Fitting an antibody to SdhE

A proline sits where a loop turns into a helix on the target, the FAD assembly factor SdhE from Gammaproteobacteria. Flanked by two aspartates, it offers an antibody Fv a nonpolar ring in acidic surroundings. All structures and binding effects here come from computational prediction, not from laboratory measurement.

Target sequence: MAEADRLRWRCRRGMRELDELLIPFYDNRYAGLDQGERLAFERLLEYADQVLLEVLMERMSPSDPDIAHVVAEIRRTVVPAT

Starting Fv: VH: QVQLVQSGAEVKKPGASVKVSCKASGYTFTSYAINWVRQAPGQGLEWMGWINIKYGTTNYAQKVQGRVTMTADTSTSTAYMDLRSLRSDDTAVYYCARGNNEGPSIELDVWGQGTTVTVSS VL: DIVMTQTPLSLSVTPGQPASISCKSSQSLLDINGINNLYWYLQKPGQPPQLLIYKASNRASGVPDRFSGSGSGTDFTLKISRVEAEDVGIYYCMQDLFAPITFGQGTKVEIK

The two are predicted to dock like this:
Amino acid sequence: MAEADRLRWRCRRGMRELDELLIPFYDNRYAGLDQGERLAFERLLEYADQVLLEVLMERMSPSDPDIAHVVAEIRRTVVPAT
Amino acid sequence: QVQLVQSGAEVKKPGASVKVSCKASGYTFTSYAINWVRQAPGQGLEWMGWINIKYGTTNYAQKVQGRVTMTADTSTSTAYMDLRSLRSDDTAVYYCARGNNEGPSIELDVWGQGTTVTVSS
Amino acid sequence: DIVMTQTPLSLSVTPGQPASISCKSSQSLLDINGINNLYWYLQKPGQPPQLLIYKASNRASGVPDRFSGSGSGTDFTLKISRVEAEDVGIYYCMQDLFAPITFGQGTKVEIK
Repeated sequence: MAEADRLRWRCRRGMRELDELLIPFYDNRYAGLDQGERLAFERLLEYADQVLLEVLMERMSPSDPDIAHVVAEIRRTVVPAT
Repeated sequence: QVQLVQSGAEVKKPGASVKVSCKASGYTFTSYAINWVRQAPGQGLEWMGWINIKYGTTNYAQKVQGRVTMTADTSTSTAYMDLRSLRSDDTAVYYCARGNNEGPSIELDVWGQGTTVTVSS
Repeated sequence: DIVMTQTPLSLSVTPGQPASISCKSSQSLLDINGINNLYWYLQKPGQPPQLLIYKASNRASGVPDRFSGSGSGTDFTLKISRVEAEDVGIYYCMQDLFAPITFGQGTKVEIK
């Protein structure tokens, strides 16, 4: 309970573009992730906001293949095809 | 004990395709990525891409984007790199290398012996 | 892309003498955890590359203590305190902070 609240708080970066990707992904998909995916998501949240934005906009690619997989999952879940 | 063993040398004509295999042993294959790195004669190392074995996600270098497909067969612990529309400047030794997934980096710690691909008319 | 620049590109060393190779990156390789994502490899003649140094300063298993790495951010150095005949080959630095993974051009070390 407190752990889940703390992780959700880490998704809230105070930057509209990030919050609109991270918070809905956390709320809708995090519970369905396997353990490796959850750990990679937590590592993704350790990026500085500027880097995290570039990564989520696919302007930079993570070298960590598990983080890259989670970025793809975030975009598939939250960024509509339209 | 950790080992990557690659398929043998290939001679191809321009426009053909090549598929190089990389068989892993001595570790849990699905726990690491496989990277592909090539080296043209007398030249340095050029990263081509990786495949996340567990999830199948790939990342390809821009120079080969659209011509390369990286796959894996977990039942045989074998990774594959398929390079299409070969050109003479694809002549190189092709290496597979294991990416360490511990932490945020991939650290290429174990390399295959290399596969020479020669593209000539 | 992060550009990796090595100097010198070629180095001829008297046996037993020290050698030093510089690697500079076009942007900082220091991550949020204070780790430098910089690696050194040796490619001996006819062999695949082998890992020497990981995370800028840590020797890989089996690597002699005459090899040391140092530096942070954008400036890194590999030192060999006493070059031996078995150290001949091409040395590469590499970064894995972001894809594409990039290497320096290589430094050829020879015995003179």

HC and LC mark the antibody's heavy and light chains, each numbered sequentially. The starting Fv is the first running best.

Relative to the running best, is HC N52W + LC F98H + LC A99S a tighter or a looser binder? Much looser, by prediction. Beforehand, HC N52 hydrogen-bonds to target P65 and D66, LC F98 rests against target V51 and M60, and LC A99 pairs backbones with target S61. The variant cannot be placed reliably, and no single swap can be blamed.

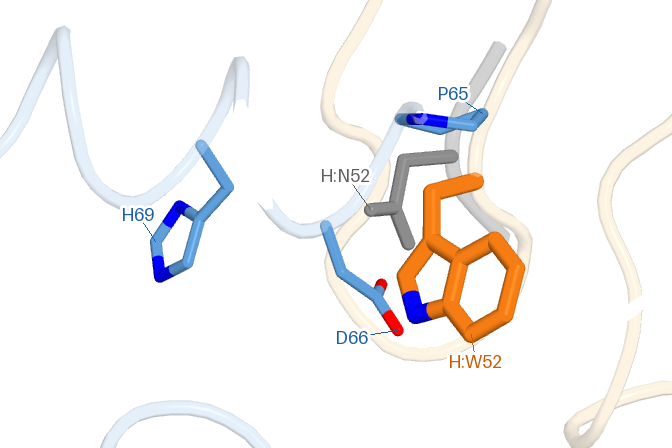
HC N52W is overlaid on the earlier pose, with the old side chain gray, the new one orange, and target P65, D66 and H69 blue. Dashes in these pictures mark polar contacts in a single prediction; the discussion ignores those that don't recur across predictions.

Say we put HC P104G + HC I106P into the binder: gain, loss, or no real change? No real change is predicted, so the running best stays. In CDR-H3, HC P104 grazes target S63 and D64, while HC I106 lies against target S63 and P65. Neither replacement keeps steady contact, suggesting these contacts are dispensable here or their loss is offset.

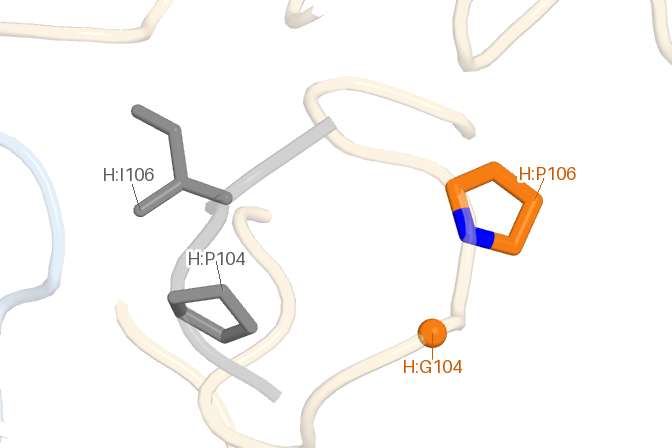
HC I106P + HC P104G is shown with the old binder overlaid on the new pose and no target residue near enough to draw.

Is HC Y55D a poorer binder than the running best? Yes, far poorer in the model. This CDR-H2 tyrosine hydrogen-bonds to target D34 and lies against target D34, E37 and H69. The variant has no dependable pose. Losing the ring and hydroxyl probably hurts, and aspartate may also repel the two acids.

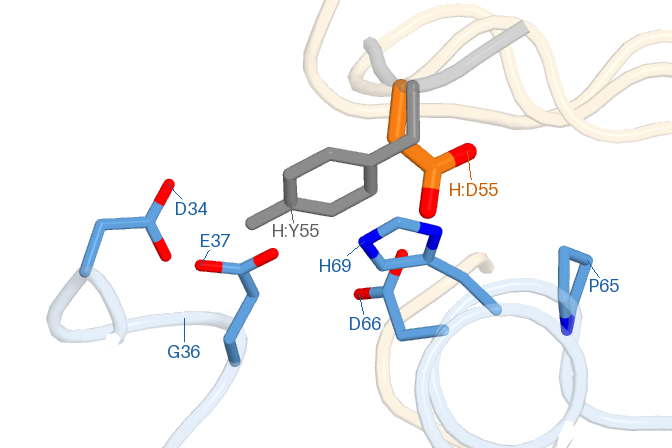
HC Y55D is overlaid on the earlier pose beside target D34, E37 and H69.

How does HC P104G + LC D96L alter recognition of the target? Predicted recognition improves, and both swaps carry forward. In CDR-L3, LC L96 keeps the backbone hydrogen bond to target S63 and adds packing there. HC G104 makes no steady contact, and HC I106 leaves target P65. Shedding a negative charge near an acidic surface may help, as may a more flexible CDR-H3, but neither swap is isolated.

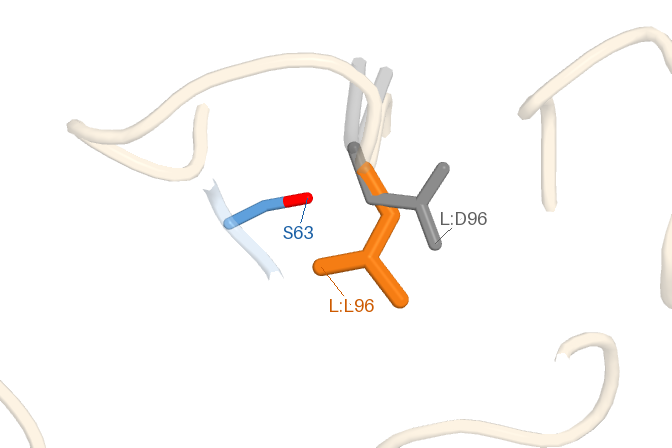
LC D96L is shown beside target S63.

Is HC T57Y + LC L97F worth synthesizing for tighter binding? No, it is expected to bind far worse. HC T57 in CDR-H2 touches and hydrogen-bonds to target H69, while the backbone of LC L97 bonds to target S63. The added aromatic bulk might disturb this fit, but the variant's placement is too uncertain to tell.

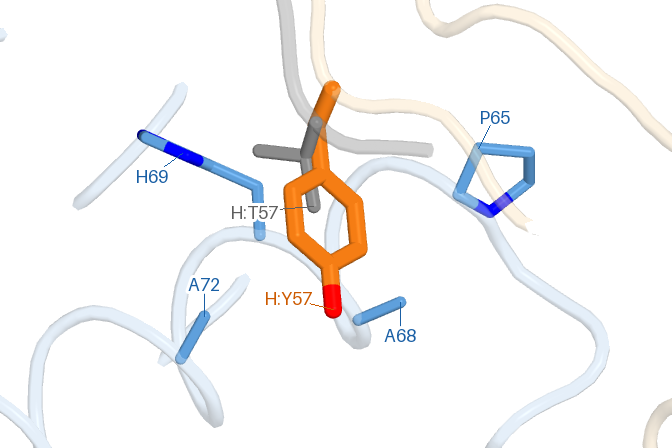
HC T57Y is shown with target P65, A68, H69 and A72.

Compared with the running best, does HC N52T bind more tightly or more loosely? More loosely, the model says. Threonine still packs against target P65 but loses asparagine's hydrogen bonds to that residue's backbone and to target D66. This lone swap suggests that CDR-H2 needs the amide's reach and geometry here, beyond simple packing.

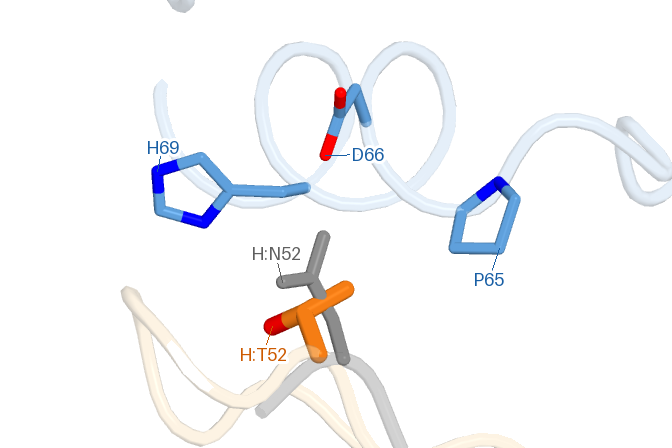
HC N52T is shown with target P65, D66 and H69.

Suppose we introduce LC L96S: does binding gain, lose or hold steady? It makes a computed gain, and serine joins the running best. The backbone bond to target S63 survives, though leucine's packing goes. Elsewhere, HC N101 gains contact with target D64 and HC I106 with target S63, while LC I32 eases off target E46. A small, uncharged residue may let the neighbouring loops settle better.

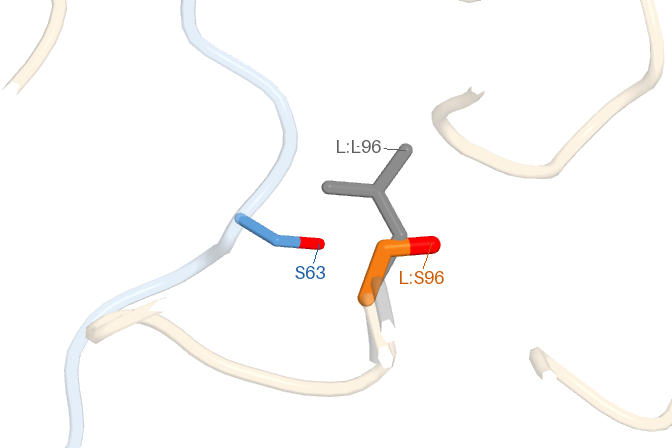
LC L96S is shown next to target S63.

Is HC A33G + HC N52P + LC F98M a poorer binder than the running best? Yes, it is predicted to be much poorer. HC A33 in CDR-H1 and HC N52 both meet target P65, and LC F98 covers target V51 and M60. No trustworthy pose emerges afterwards. Proline cannot supply asparagine's hydrogen bonds, though all three swaps may contribute.

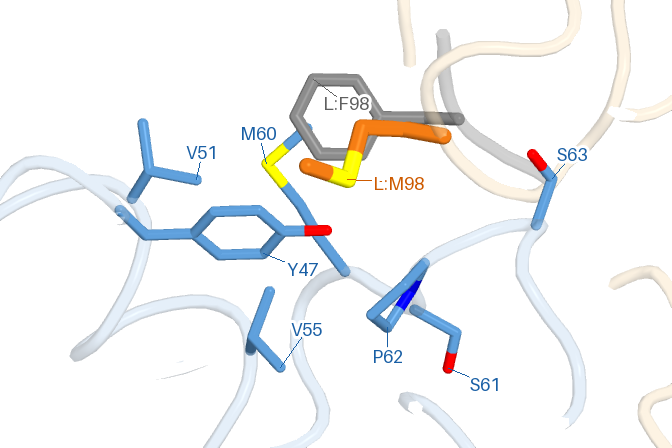
LC F98M is shown among target Y47, V51, V55 and M60.

What does HC N52Y + HC Y55H + HC T57N do to recognition? Modelled recognition worsens sharply. The original CDR-H2 residues together hydrogen-bond to target D34, P65 and D66 and press against target H69. Replacing all three plausibly dismantles that network, although the new contacts cannot be read with confidence.

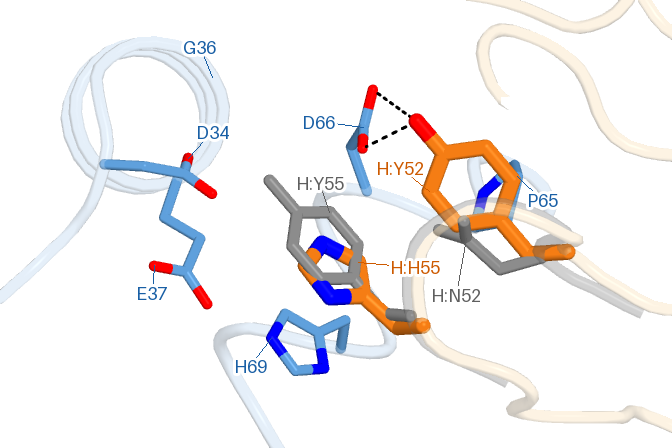
HC Y55H + HC N52Y is shown with target D34, E37, P65, D66 and H69.

Would HC A33M + HC T57R be worth making for higher affinity? No, predicted affinity falls steeply. HC A33 sits against target P65, and HC T57 against target H69. Long side chains may crowd these spots, but without a reliable pose that remains a guess.

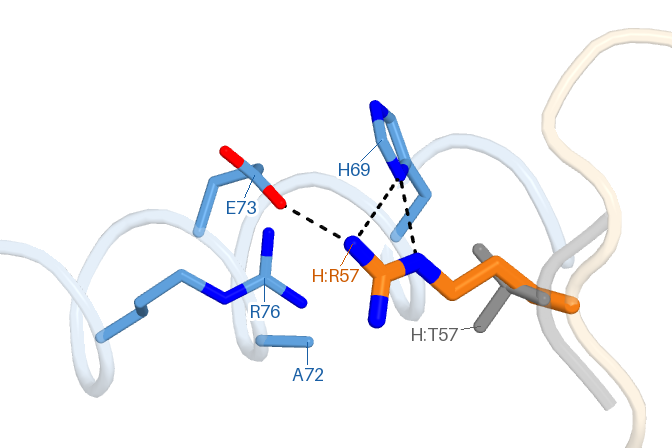
HC T57R is shown with target H69, A72, E73 and R76.

Is LC I32H + LC S96Q + LC A99W tighter or looser than the running best? Far looser, as computed. LC I32 in CDR-L1 only brushes target E46 and A48, whereas LC S96 and LC A99 bond through their backbones to target S63 and S61, respectively. Larger side chains might obstruct that close approach, but the variant finds no convincing position in which to check.

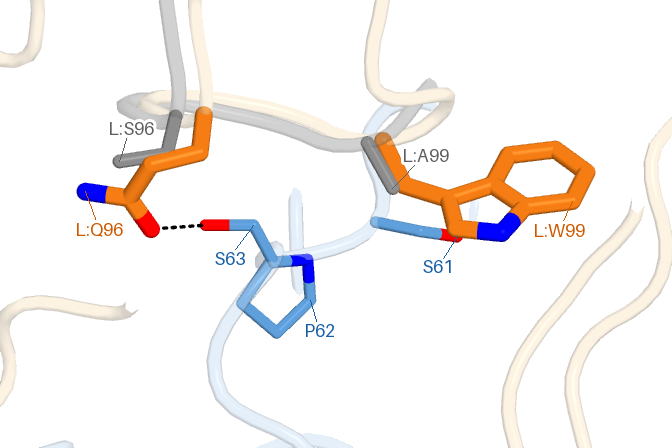
LC A99W + LC S96Q is shown along target S61, P62 and S63.

How does HC E102D + HC I106V + LC I32F change recognition? It improves in the prediction, and all three swaps are kept. HC D102 lightly touches target D64, where glutamate had no steady contact. HC V106 preserves packing against target S63 and D64, and LC F32 turns a glancing contact with target E46 into packing. HC N101 also gains contact with target P65, and the HC G104 backbone bonds to target D64. Shorter side chains may seat CDR-H3 closer while the ring extends CDR-L1's reach, but the credit cannot be divided.

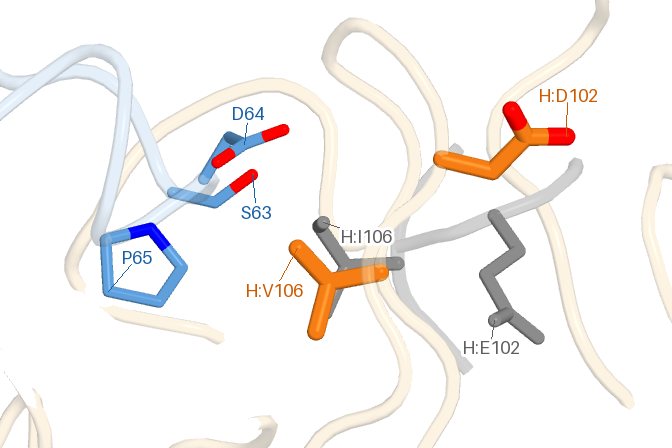
HC I106V + HC E102D is shown with target S63, D64 and P65.

Does HC Y55T merit synthesis as a tighter binder? No, it is expected to bind much worse. Threonine keeps contact with target H69 but loses target D34 and E37. The bond from HC N52 to target D66 also goes, and a new one from HC W50 to the target S63 backbone does not compensate. Since neutral threonine and charged aspartate both fare badly, tyrosine's long reach probably matters.

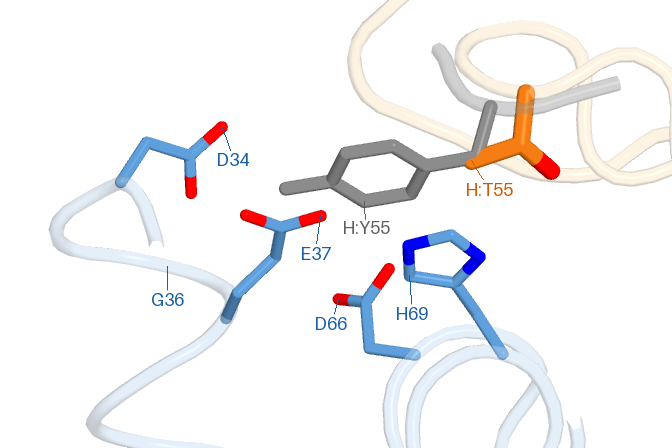
HC Y55T is shown with target D34, E37, D66 and H69.

Say we build in HC N100E + HC N101T + HC D102E: gain, loss, or little change? A large predicted loss. HC N101 hydrogen-bonds to target D64 and D66, whereas threonine merely skims target D64 and P65. HC E102 loses the light touch on target D64, and HC position 100 has no steady contact either way. The missing bonds are a likely cause, perhaps compounded by extra negative charge.

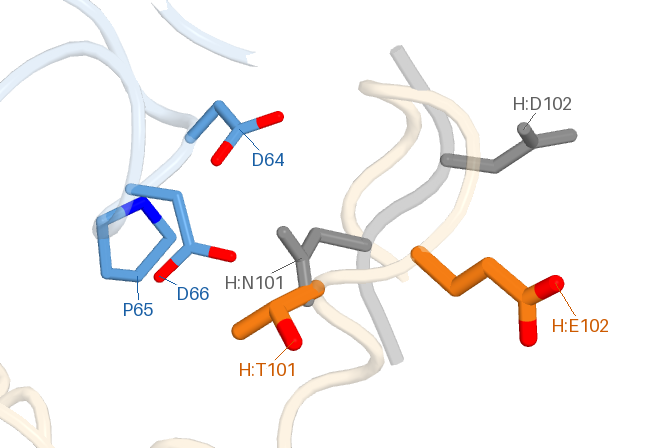
HC N101T + HC D102E is shown with target D64, P65 and D66.

Is HC T57Y + HC G103Y + LC F98G a poorer binder than the running best? Yes, far poorer by prediction. HC Y57 extends its contact from target H69 to A68 and A72, and HC Y103 replaces faint contacts with packing and a backbone bond to target R43. However, LC G98 abandons target V51 and M60. HC W50 gains a bond to target S63, but LC L97 loses its own, and HC Y55 stops packing against target D34. Uncovering the hydrophobic patch may outweigh the additions, though that swap is never tested alone.

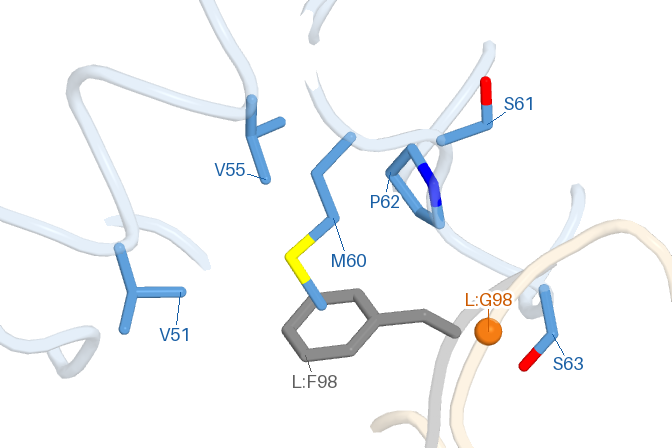
LC F98G is shown with target V51, M60, S61 and S63.

The overall best comes from round twelve and differs from the start by HC E102D + HC P104G + HC I106V + LC I32F + LC D96S. It is predicted to bind far better than the starting Fv, with a confidently modelled interface.

Final Fv: VH: QVQLVQSGAEVKKPGASVKVSCKASGYTFTSYAINWVRQAPGQGLEWMGWINIKYGTTNYAQKVQGRVTMTADTSTSTAYMDLRSLRSDDTAVYYCARGNNDGGSVELDVWGQGTTVTVSS VL: DIVMTQTPLSLSVTPGQPASISCKSSQSLLDFNGINNLYWYLQKPGQPPQLLIYKASNRASGVPDRFSGSGSGTDFTLKISRVEAEDVGIYYCMQSLFAPITFGQGTKVEIK

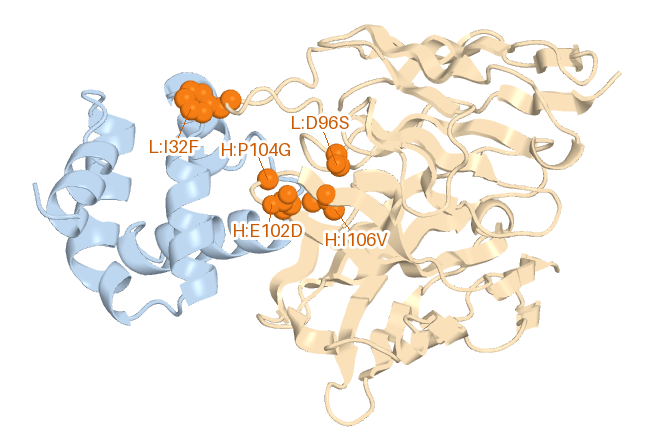
The whole final complex shows the target in pale blue, the binder in pale orange, and side chains that differ from the start as orange spheres.

Against SdhE, the predictions favor surrounding target P65 with HC A33, W50, N52 and N101, the two asparagines offering neutral amides to the flanking aspartates. They favor tyrosine at HC 55 to span target D34, E37 and H69, beside a salt bridge from HC K54 to target D34. Single swaps support HC N52 and Y55 directly, while HC W50 and K54 go untested.

On the light chain, the preferred design holds target S61 and S63 through CDR-L3 backbone bonds, with a small, uncharged residue at LC 96. It sets LC F98 on target V51 and M60, and LC F32 on target E46. Those rings, like the compact residues at HC 102, 104 and 106, draw support only from combined swaps. The predictions argue against shortening HC Y55 or giving up the asparagine bonds and, more tentatively, against removing the LC F98 ring or adding bulk at HC 33, HC 57 or LC 99.